The target is a carboxymuconolactone decarboxylase family protein from the Terrabacteria group.

Target sequence: MPRLPLLPAEAEDEAVAEAFRTFREEGREPIALYRTLAHAPRMLRAFSATARGVRHDAGTPRALRELVILRTAELTGSVYEYSHHWPMAVSVGVSEEKLGALSSWETSDLFSASERAALRCADEVHRVGVTDETFAELQAHFDSEAVIEVVLTAAFYQAVARTLQALAIEVEPAYERYVPAWER

Starting minibinder sequence: SEELRKLFDEAVEEIAKEFGMSPQHAMEIFLDGVESLKKDLKKEGKEIDEEPVIKKVAARFFKVFESRN

Structure prediction before any mutation:
């Protein structure tokens, strides 16, 4: 059961309307996360700006960032985060084989050296213990801007997953097809 | 071209159908892939032509849909 009600898709608050505008321009309903965060309009505005930045305003390949996001969803057990990002990952070029192997990335040969560095970083961000060895591995593949993008993508989606869990936000029917294997 | 527009429309319709979403939402997901591929090609110093990009993104989805039928 959701712990807070979903606020209406028709927003009267200016900050909420601004955050919802992307969804309306795409001809779809604002997602449950946004309709829940709409209880705090100014915080929703800040949240949506960061989420947009991680998704669209970065130099690293989008496929790399989606792998980090989906791995973070696996580590946190966030069915919502996984289901929402699965079709985006396909769109940006993550193969279905890679998606299926993500839970065992350490023993899979499907991931490049740079992808493995980013995934190891995501795992260690989850454990709140990024090691010097993993950071050196990141620097071997990424410049400082890209290192920040990998770390921040992982850390931000940890926050997203934990917010979803704390508020008991449920997957919308439109995303139920892409729930992860651990939930099926 | 007419062929390319037909491919684009077909891909968007199949994404909408397969994922249970509106055609506009499916178009935005498809365009995310187009934007991503263009950025990757630009970083590689390659020419960016619309037709090969749209075909490649569409193929990503058709592969997924075929594997599930």
């Amino acid at each position: 059961m959701p712990r807070l009600p979903l606020l209406p898709a028709e927003a009267e608050d200016e900050a909420v309307a601004e955050a919802f505008r992307t969804f309306r321009e795409e001809g779809r309903e604002p997602i449950a996360l946004y309709r829940t965060l709409a209880h705090a309009p100014r915080m929703l505005r800040a949240f949506s700006a960061t989420a947009r930045g991680v998704r669209h305003d970065a130099g690293t390949p989008r496929a790399l960032r989606e792998l980090v996001i989906l791995r973070t969803a696996e580590l946190t057990g966030s069915v919502y985060e996984y289901s929402h990002h699965w079709p985006m990952a396909v769109s940006v070029g993550v193969s279905e084989e890679k998606l299926g192997a993500l839970s065992s990335w350490e023993t899979s040969d499907l991931f490049s050296a740079s992808e493995r560095a980013a995934l190891r970083c995501a795992d260690e961000v989850h454990r709140v213990g990024v090691t010097d060895e993993t950071f050196a591995e990141l620097q071997a593949h990424f410049d400082s801007e890209a290192v920040i993008e990998v770390v921040l993508t992982a850390a931000f989606y940890q926050a997203v997953a934990r917010t979803l869990q704390a508020l008991a936000i449920e997957v919308e029917p439109a995303y139920e097809r892409y729930v992860p294997a651990w939930e099926r | 071209s007419e062929e390319l527009r037909k491919l684009f429309d077909e891909a968007v319709e199949e994404i909408a159908k397969e994922f249970g979403m509106s055609p506009q939402h499916a178009m935005e997901i498809f365009l995310d892939g187009v934007e991503s591929l263009k950025k990757d090609l630009k970083k590689e110093g390659k020419e960016i032509d619309e037709e090969p990009v749209i075909k490649k993104v569409a193929a990503r989805f058709f592969k997924v849909f075929e594997s599930r039928n």

All structures and binding effects described here come from computation, and none has been measured.

What follows from F30R, in the binder's second helix, where Phe30 only grazes the target's Ser91?

Result: Predicted affinity decreases sharply, and the starting design remains the incumbent, the best so far. No reliable bound arrangement emerges. Since Phe30 hardly meets the target, its ring may instead support the binder's own fold, a job poorly suited to charged arginine.

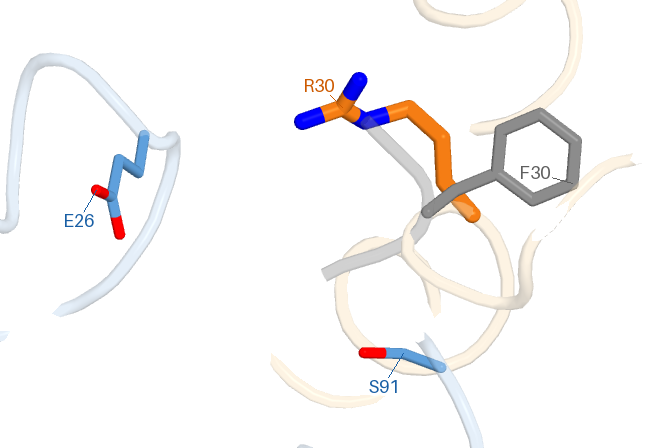
F30R near target Glu26 and Ser91, with the old side chain gray, the new one orange and target residues blue. Here and below, any dashes link polar atoms that lie close in one sampled model; some don't hold up in repeat predictions, and the text doesn't count them.

Binder Glu35, also in the second helix, brushes the target's His56. How does E35L fare?

Result: The variant comes out behind in the prediction and cannot be placed on the target with confidence. So light a contact explains little, though this position may prefer a polar side chain.

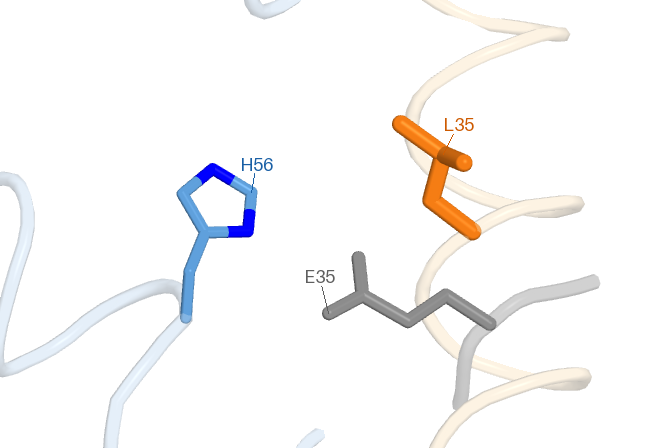
E35L beside target His56.

What does E28F do in the second helix, where binder Glu28 rests against the target's similarly charged Glu26?

Result: Predicted affinity increases, and this variant becomes the incumbent. Phe28 still lies against Glu26. The likely benefit is that a neutral ring keeps the packing while removing the repulsion between two acids.

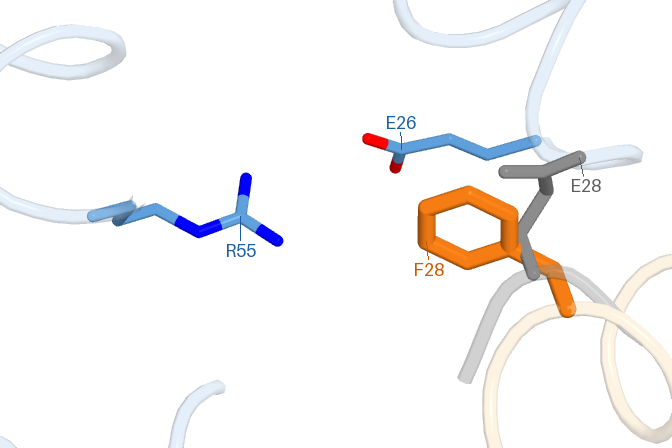
E28F with target Glu26 and Arg55.

In the loop after the binder's first helix, Met21 just reaches the target's Tyr178. What is the effect of M21I?

Result: The replacement is predicted to be harmful. Ile21 skims target Ala174 instead, binder Lys17 loses its backbone hydrogen bond to target Arg177, and binder Val64 leaves target Trp86. Isoleucine branches close to the backbone and may fit this loop less easily than flexible methionine.

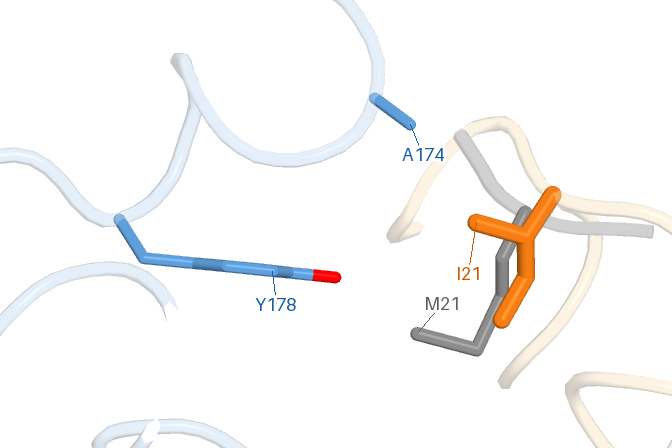
M21I with target Ala174 and Tyr178.

How does F61M compare with the incumbent, whose Phe61, in the third helix, sits against the target's Val90 and Ser91?

Result: It is disfavored by the calculation. Met61 keeps both partners, and a backbone hydrogen bond to target Arg177 passes from binder Lys17 to Phe19. Binder Ser67 and Arg68 even gain contacts, with target Glu96 and Val179 respectively. These changes do not explain the decline, but a rigid ring may fill the space better.

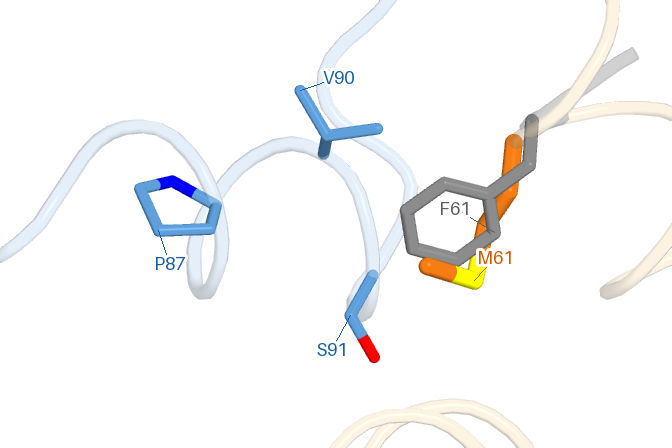
F61M among target Pro87, Val90 and Ser91.

Phe19, in the binder's first helix, lies against target Trp86 and Tyr178 and makes a backbone hydrogen bond to the latter. What happens with F19D?

Result: There is a large decrease in predicted affinity, and the modelled complex becomes uncertain. A short, charged aspartate probably cannot stand in for a broad hydrophobic ring among aromatic neighbors.

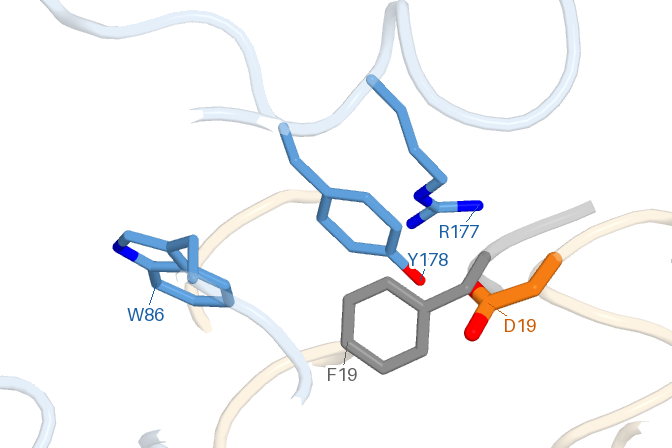
F19D with target Trp86, Arg177 and Tyr178.

What comes of R60N in the third helix, where binder Arg60 hydrogen-bonds to the backbone of target Ser91 and touches Gly93?

Result: The calculation favors it, so Asn60 joins Phe28 in the incumbent. Asparagine keeps both interactions. Elsewhere, binder Asp32 gains a salt bridge to target Arg55, binder Phe28 reaches target Arg28, and binder His25 hydrogen-bonds to target Tyr175, while binder Ser22, Ile29 and Gly33 lose hydrogen bonds. A shorter, neutral side chain may let the helices settle more favorably on the target.

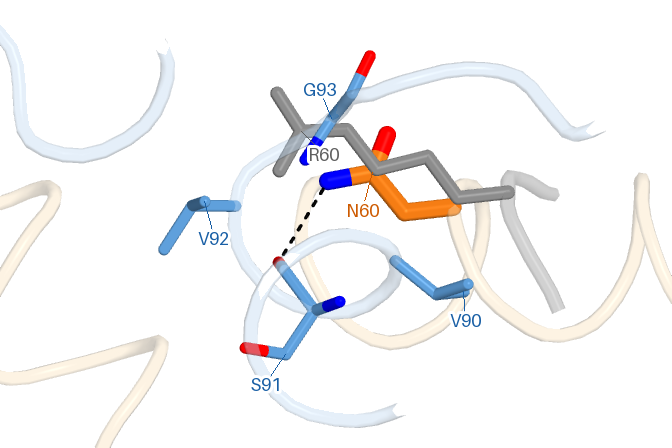
R60N beside target Val90, Ser91, Val92 and Gly93.

Binder Gly33, in the second helix, makes only glancing contact with target Ser91 and Val92. What does adding a methyl group through G33A do?

Result: The variant falls far behind in the prediction, with no dependable placement on the target. The helix probably passes so close to the target here that there is no room for a side chain.

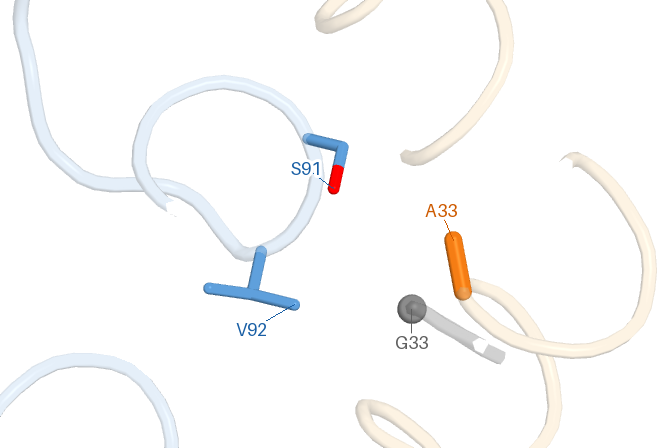
G33A next to target Ser91 and Val92.

How does the prediction respond to V64I, given that Val64 in the binder's third helix leans on target Val90 and Glu96?

Result: Predicted affinity is essentially unchanged, and the incumbent keeps valine. Ile64 has the same partners, which suggests that the extra carbon is tolerated but adds nothing useful.

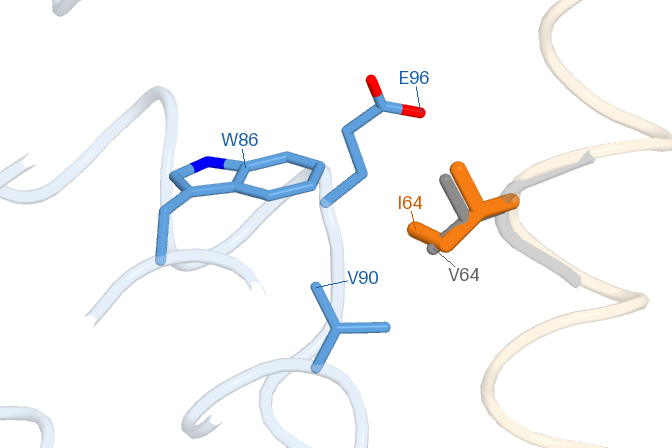
V64I with target Trp86, Val90 and Glu96.

Binder Phe28 now rests against both Glu26 and Arg28 of the target. Where does F28D leave the design?

Result: It is strongly disfavored by the calculation. Asp28 forms a salt bridge with Arg28 but puts negative charge back beside Glu26. Binder Ser36 gains hydrogen bonds to target Arg55 and His56, while binder His25 loses its bond to target Tyr175. Both acids tried here trail phenylalanine, suggesting that neutral packing is worth more than a salt bridge accompanied by repulsion.

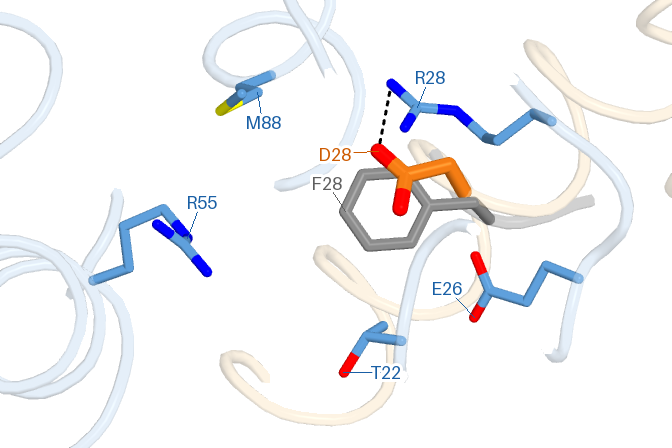
F28D among target Thr22, Glu26, Arg28, Arg55 and Met88.

What about F65W in the third helix, where binder Phe65 has no persistent contact with the target?

Result: The replacement is predicted to be helpful and is carried forward. Trp65 also has no lasting target partner. Binder Arg68 gains packing against target Glu96, while binder Glu18, Phe19 and His25 lose interactions with target Arg177, Tyr178 and Tyr175, respectively. The contacts leave the gain unexplained, although the larger ring might adjust how the binder's helices fit together.

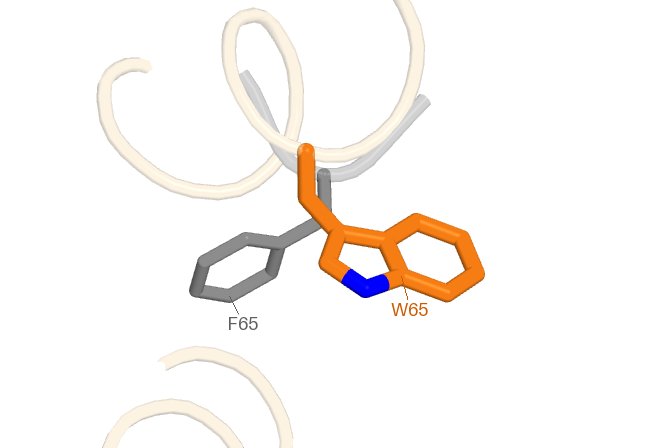
F65W, with no target residue near enough to draw.

Val57, in the binder's third helix, sits against target Ser91. How does V57I turn out?

Result: Predicted affinity decreases. Ile57 still meets Ser91, and new interactions appear elsewhere, including binder Phe28 against target Met88 and a salt bridge from binder Lys39 to target Asp57. More contacts need not mean a better prediction; perhaps the added bulk strains a snug site.

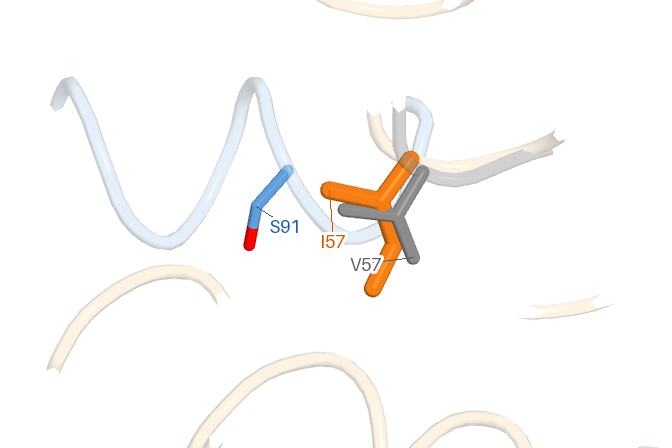
V57I beside target Ser91.

What is the effect of A26L in the second helix, where binder Ala26 has no regular partner on the target?

Result: It is predicted to be very harmful. Leu26 finds no partner either. Binder residues 19 to 21 gain contacts with target Arg177, but binder Phe19, Gln24 and Val57 lose their packing against target Trp86, Gly27 and Ser91, respectively. Such scattered changes suggest that leucine crowds the binder's interior and distorts its binding face.

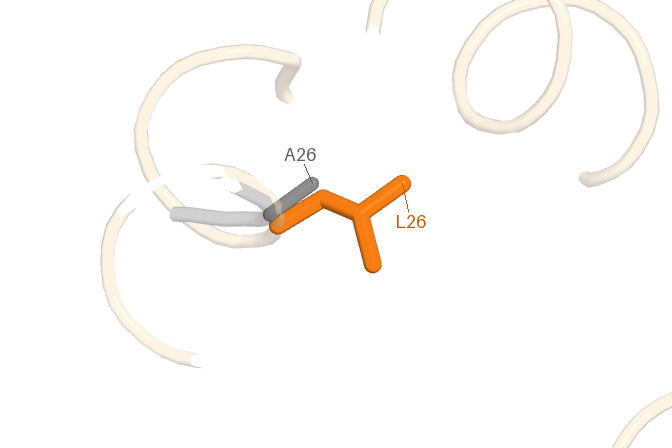
A26L, with no target residue within drawing range.

Early in the second helix, binder His25 lies against target Tyr175. What does H25L bring?

Result: This variant comes out ahead in the prediction and becomes the incumbent. Leu25 contacts both Ala174 and Tyr175 of the target, and binder Phe28 gains contact with target Met88. Histidine was no longer hydrogen-bonding to the target, so a nonpolar side chain plausibly suits this methyl group and aromatic ring better.

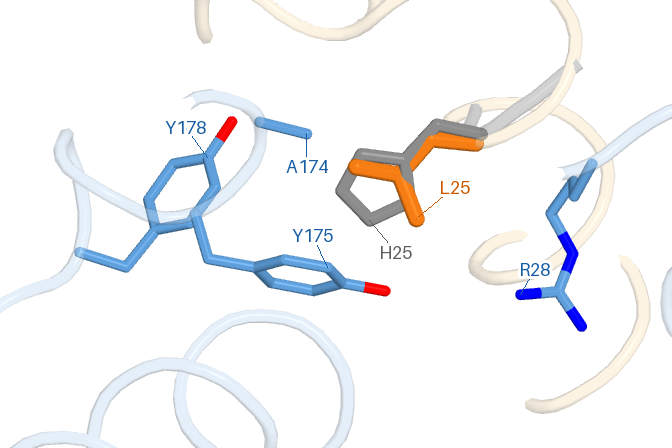
H25L with target Arg28, Ala174, Tyr175 and Tyr178.

In the incumbent, Val64 touches target Trp86, Val90 and Glu96. How does V64G fare?

Result: The calculation disfavors it. Gly64 holds no consistent contact, and binder Val57, Ser67 and Arg68 lose their packing against target Ser91, Glu96 and Trp86, respectively. Valine's bulk appears to help seat much of the third helix.

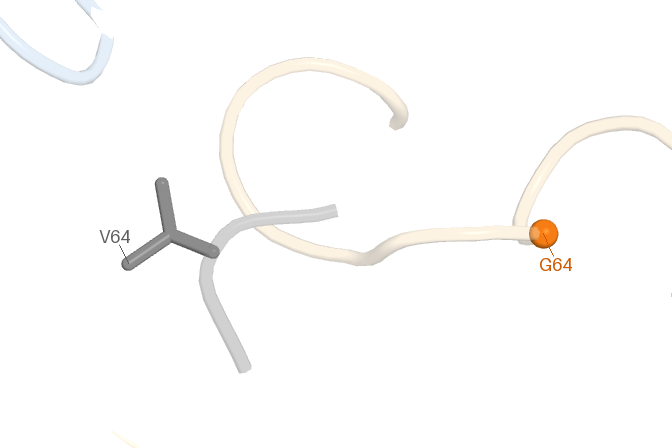
V64G, with the old binder laid onto the new pose and no target residue close enough to draw.

Binder Phe19 currently rests on target Trp86 and makes a backbone hydrogen bond to target Tyr178. What follows from F19I?

Result: Predicted affinity decreases steeply. Ile19 loses both interactions and has only a backbone hydrogen bond to target Arg177. Taken with F19D, this suggests that hydrophobicity alone is insufficient and that the site needs the reach or flat face of a ring.

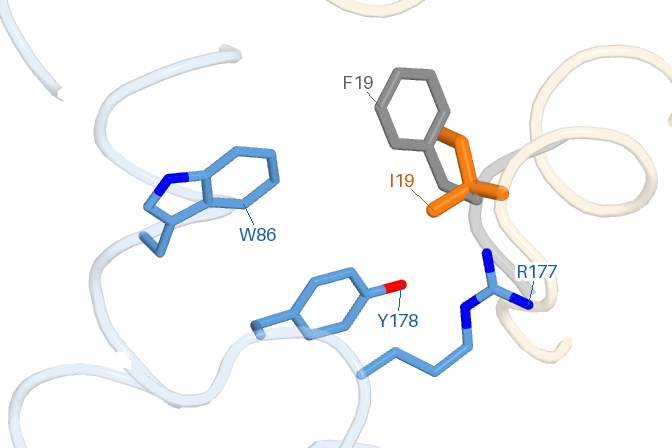
F19I near target Trp86, Arg177 and Tyr178.

What happens with V64A, which puts a methyl group where binder Val64 meets target Trp86, Val90 and Glu96?

Result: The variant comes out far behind in the prediction. Ala64 reaches only Val90, and binder Arg68 loses its salt bridge to target Glu96. The position seems to need at least valine's size, though the contacts do not explain why alanine fares worse than glycine.

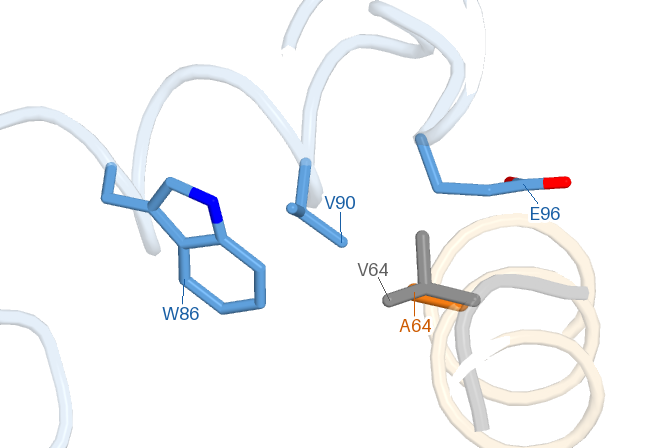
V64A with target Trp86, Val90 and Glu96.

Near the end of the binder's third helix, Ser67 touches target Glu96. How does S67Y compare?

Result: The replacement is predicted to be harmless but offers no clear gain, so the incumbent stands. Tyr67 still contacts only Glu96, suggesting room for a ring but little more for it to engage.

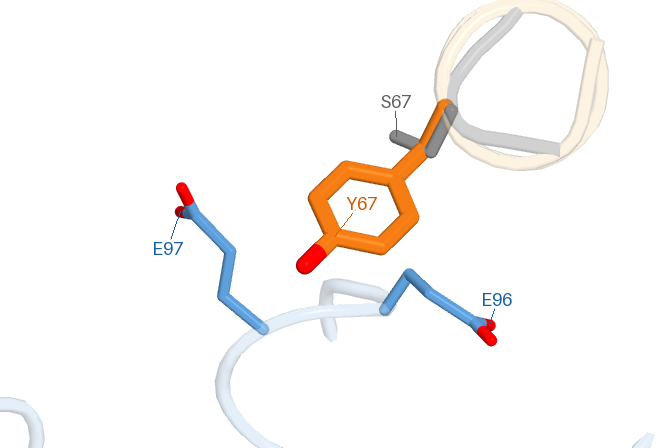
S67Y beside target Glu96 and Glu97.

The best design overall carries H25L+E28F+R60N+F65W. It comes out far ahead of the start in the prediction, with a confidently modelled interface.

Final sequence: SEELRKLFDEAVEEIAKEFGMSPQLAMFIFLDGVESLKKDLKKEGKEIDEEPVIKKVAANFFKVWESRN

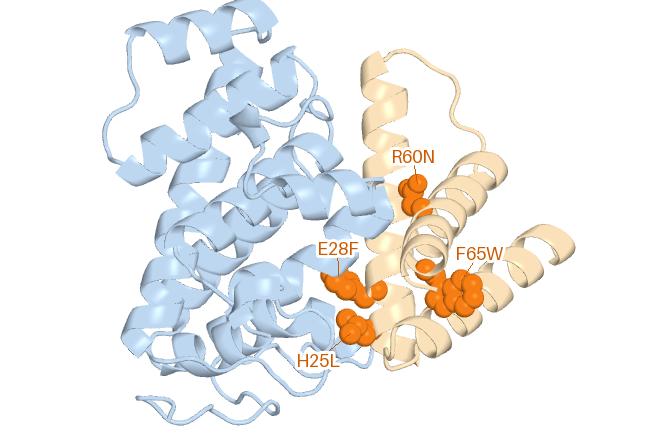
The final complex, with the target pale blue, the binder pale orange and side chains that differ from the start as orange spheres.

Against this target, the predictions favor well-fitted hydrophobic side chains at several binder positions: phenylalanine at 19 against target Trp86, leucine at 25 against target Ala174 and Tyr175, and a neutral ring at 28 against target Arg28 and Met88. On the binder's third helix, they favor Val57 and Phe61 over target Ser91, with valine or isoleucine at 64 beside target Val90. Tryptophan is preferred at 65, apparently for an indirect reason.

Polar contacts complete the modelled interface. Binder Asn60 is favored over arginine for bonding to the backbone of target Ser91. Binder Asp32 pairs with target Arg55 and Arg62, and binder Arg68 with target Glu96, although no variant tests these two binder positions directly.

The predictions argue against an acid at binder position 28, loss of the ring at 19, 30 or 61, a smaller residue at 64, and added bulk at 26, 33 or 57. They also prefer Met21 to isoleucine and Glu35 to leucine, so a binder residue with little target contact is not necessarily free to change.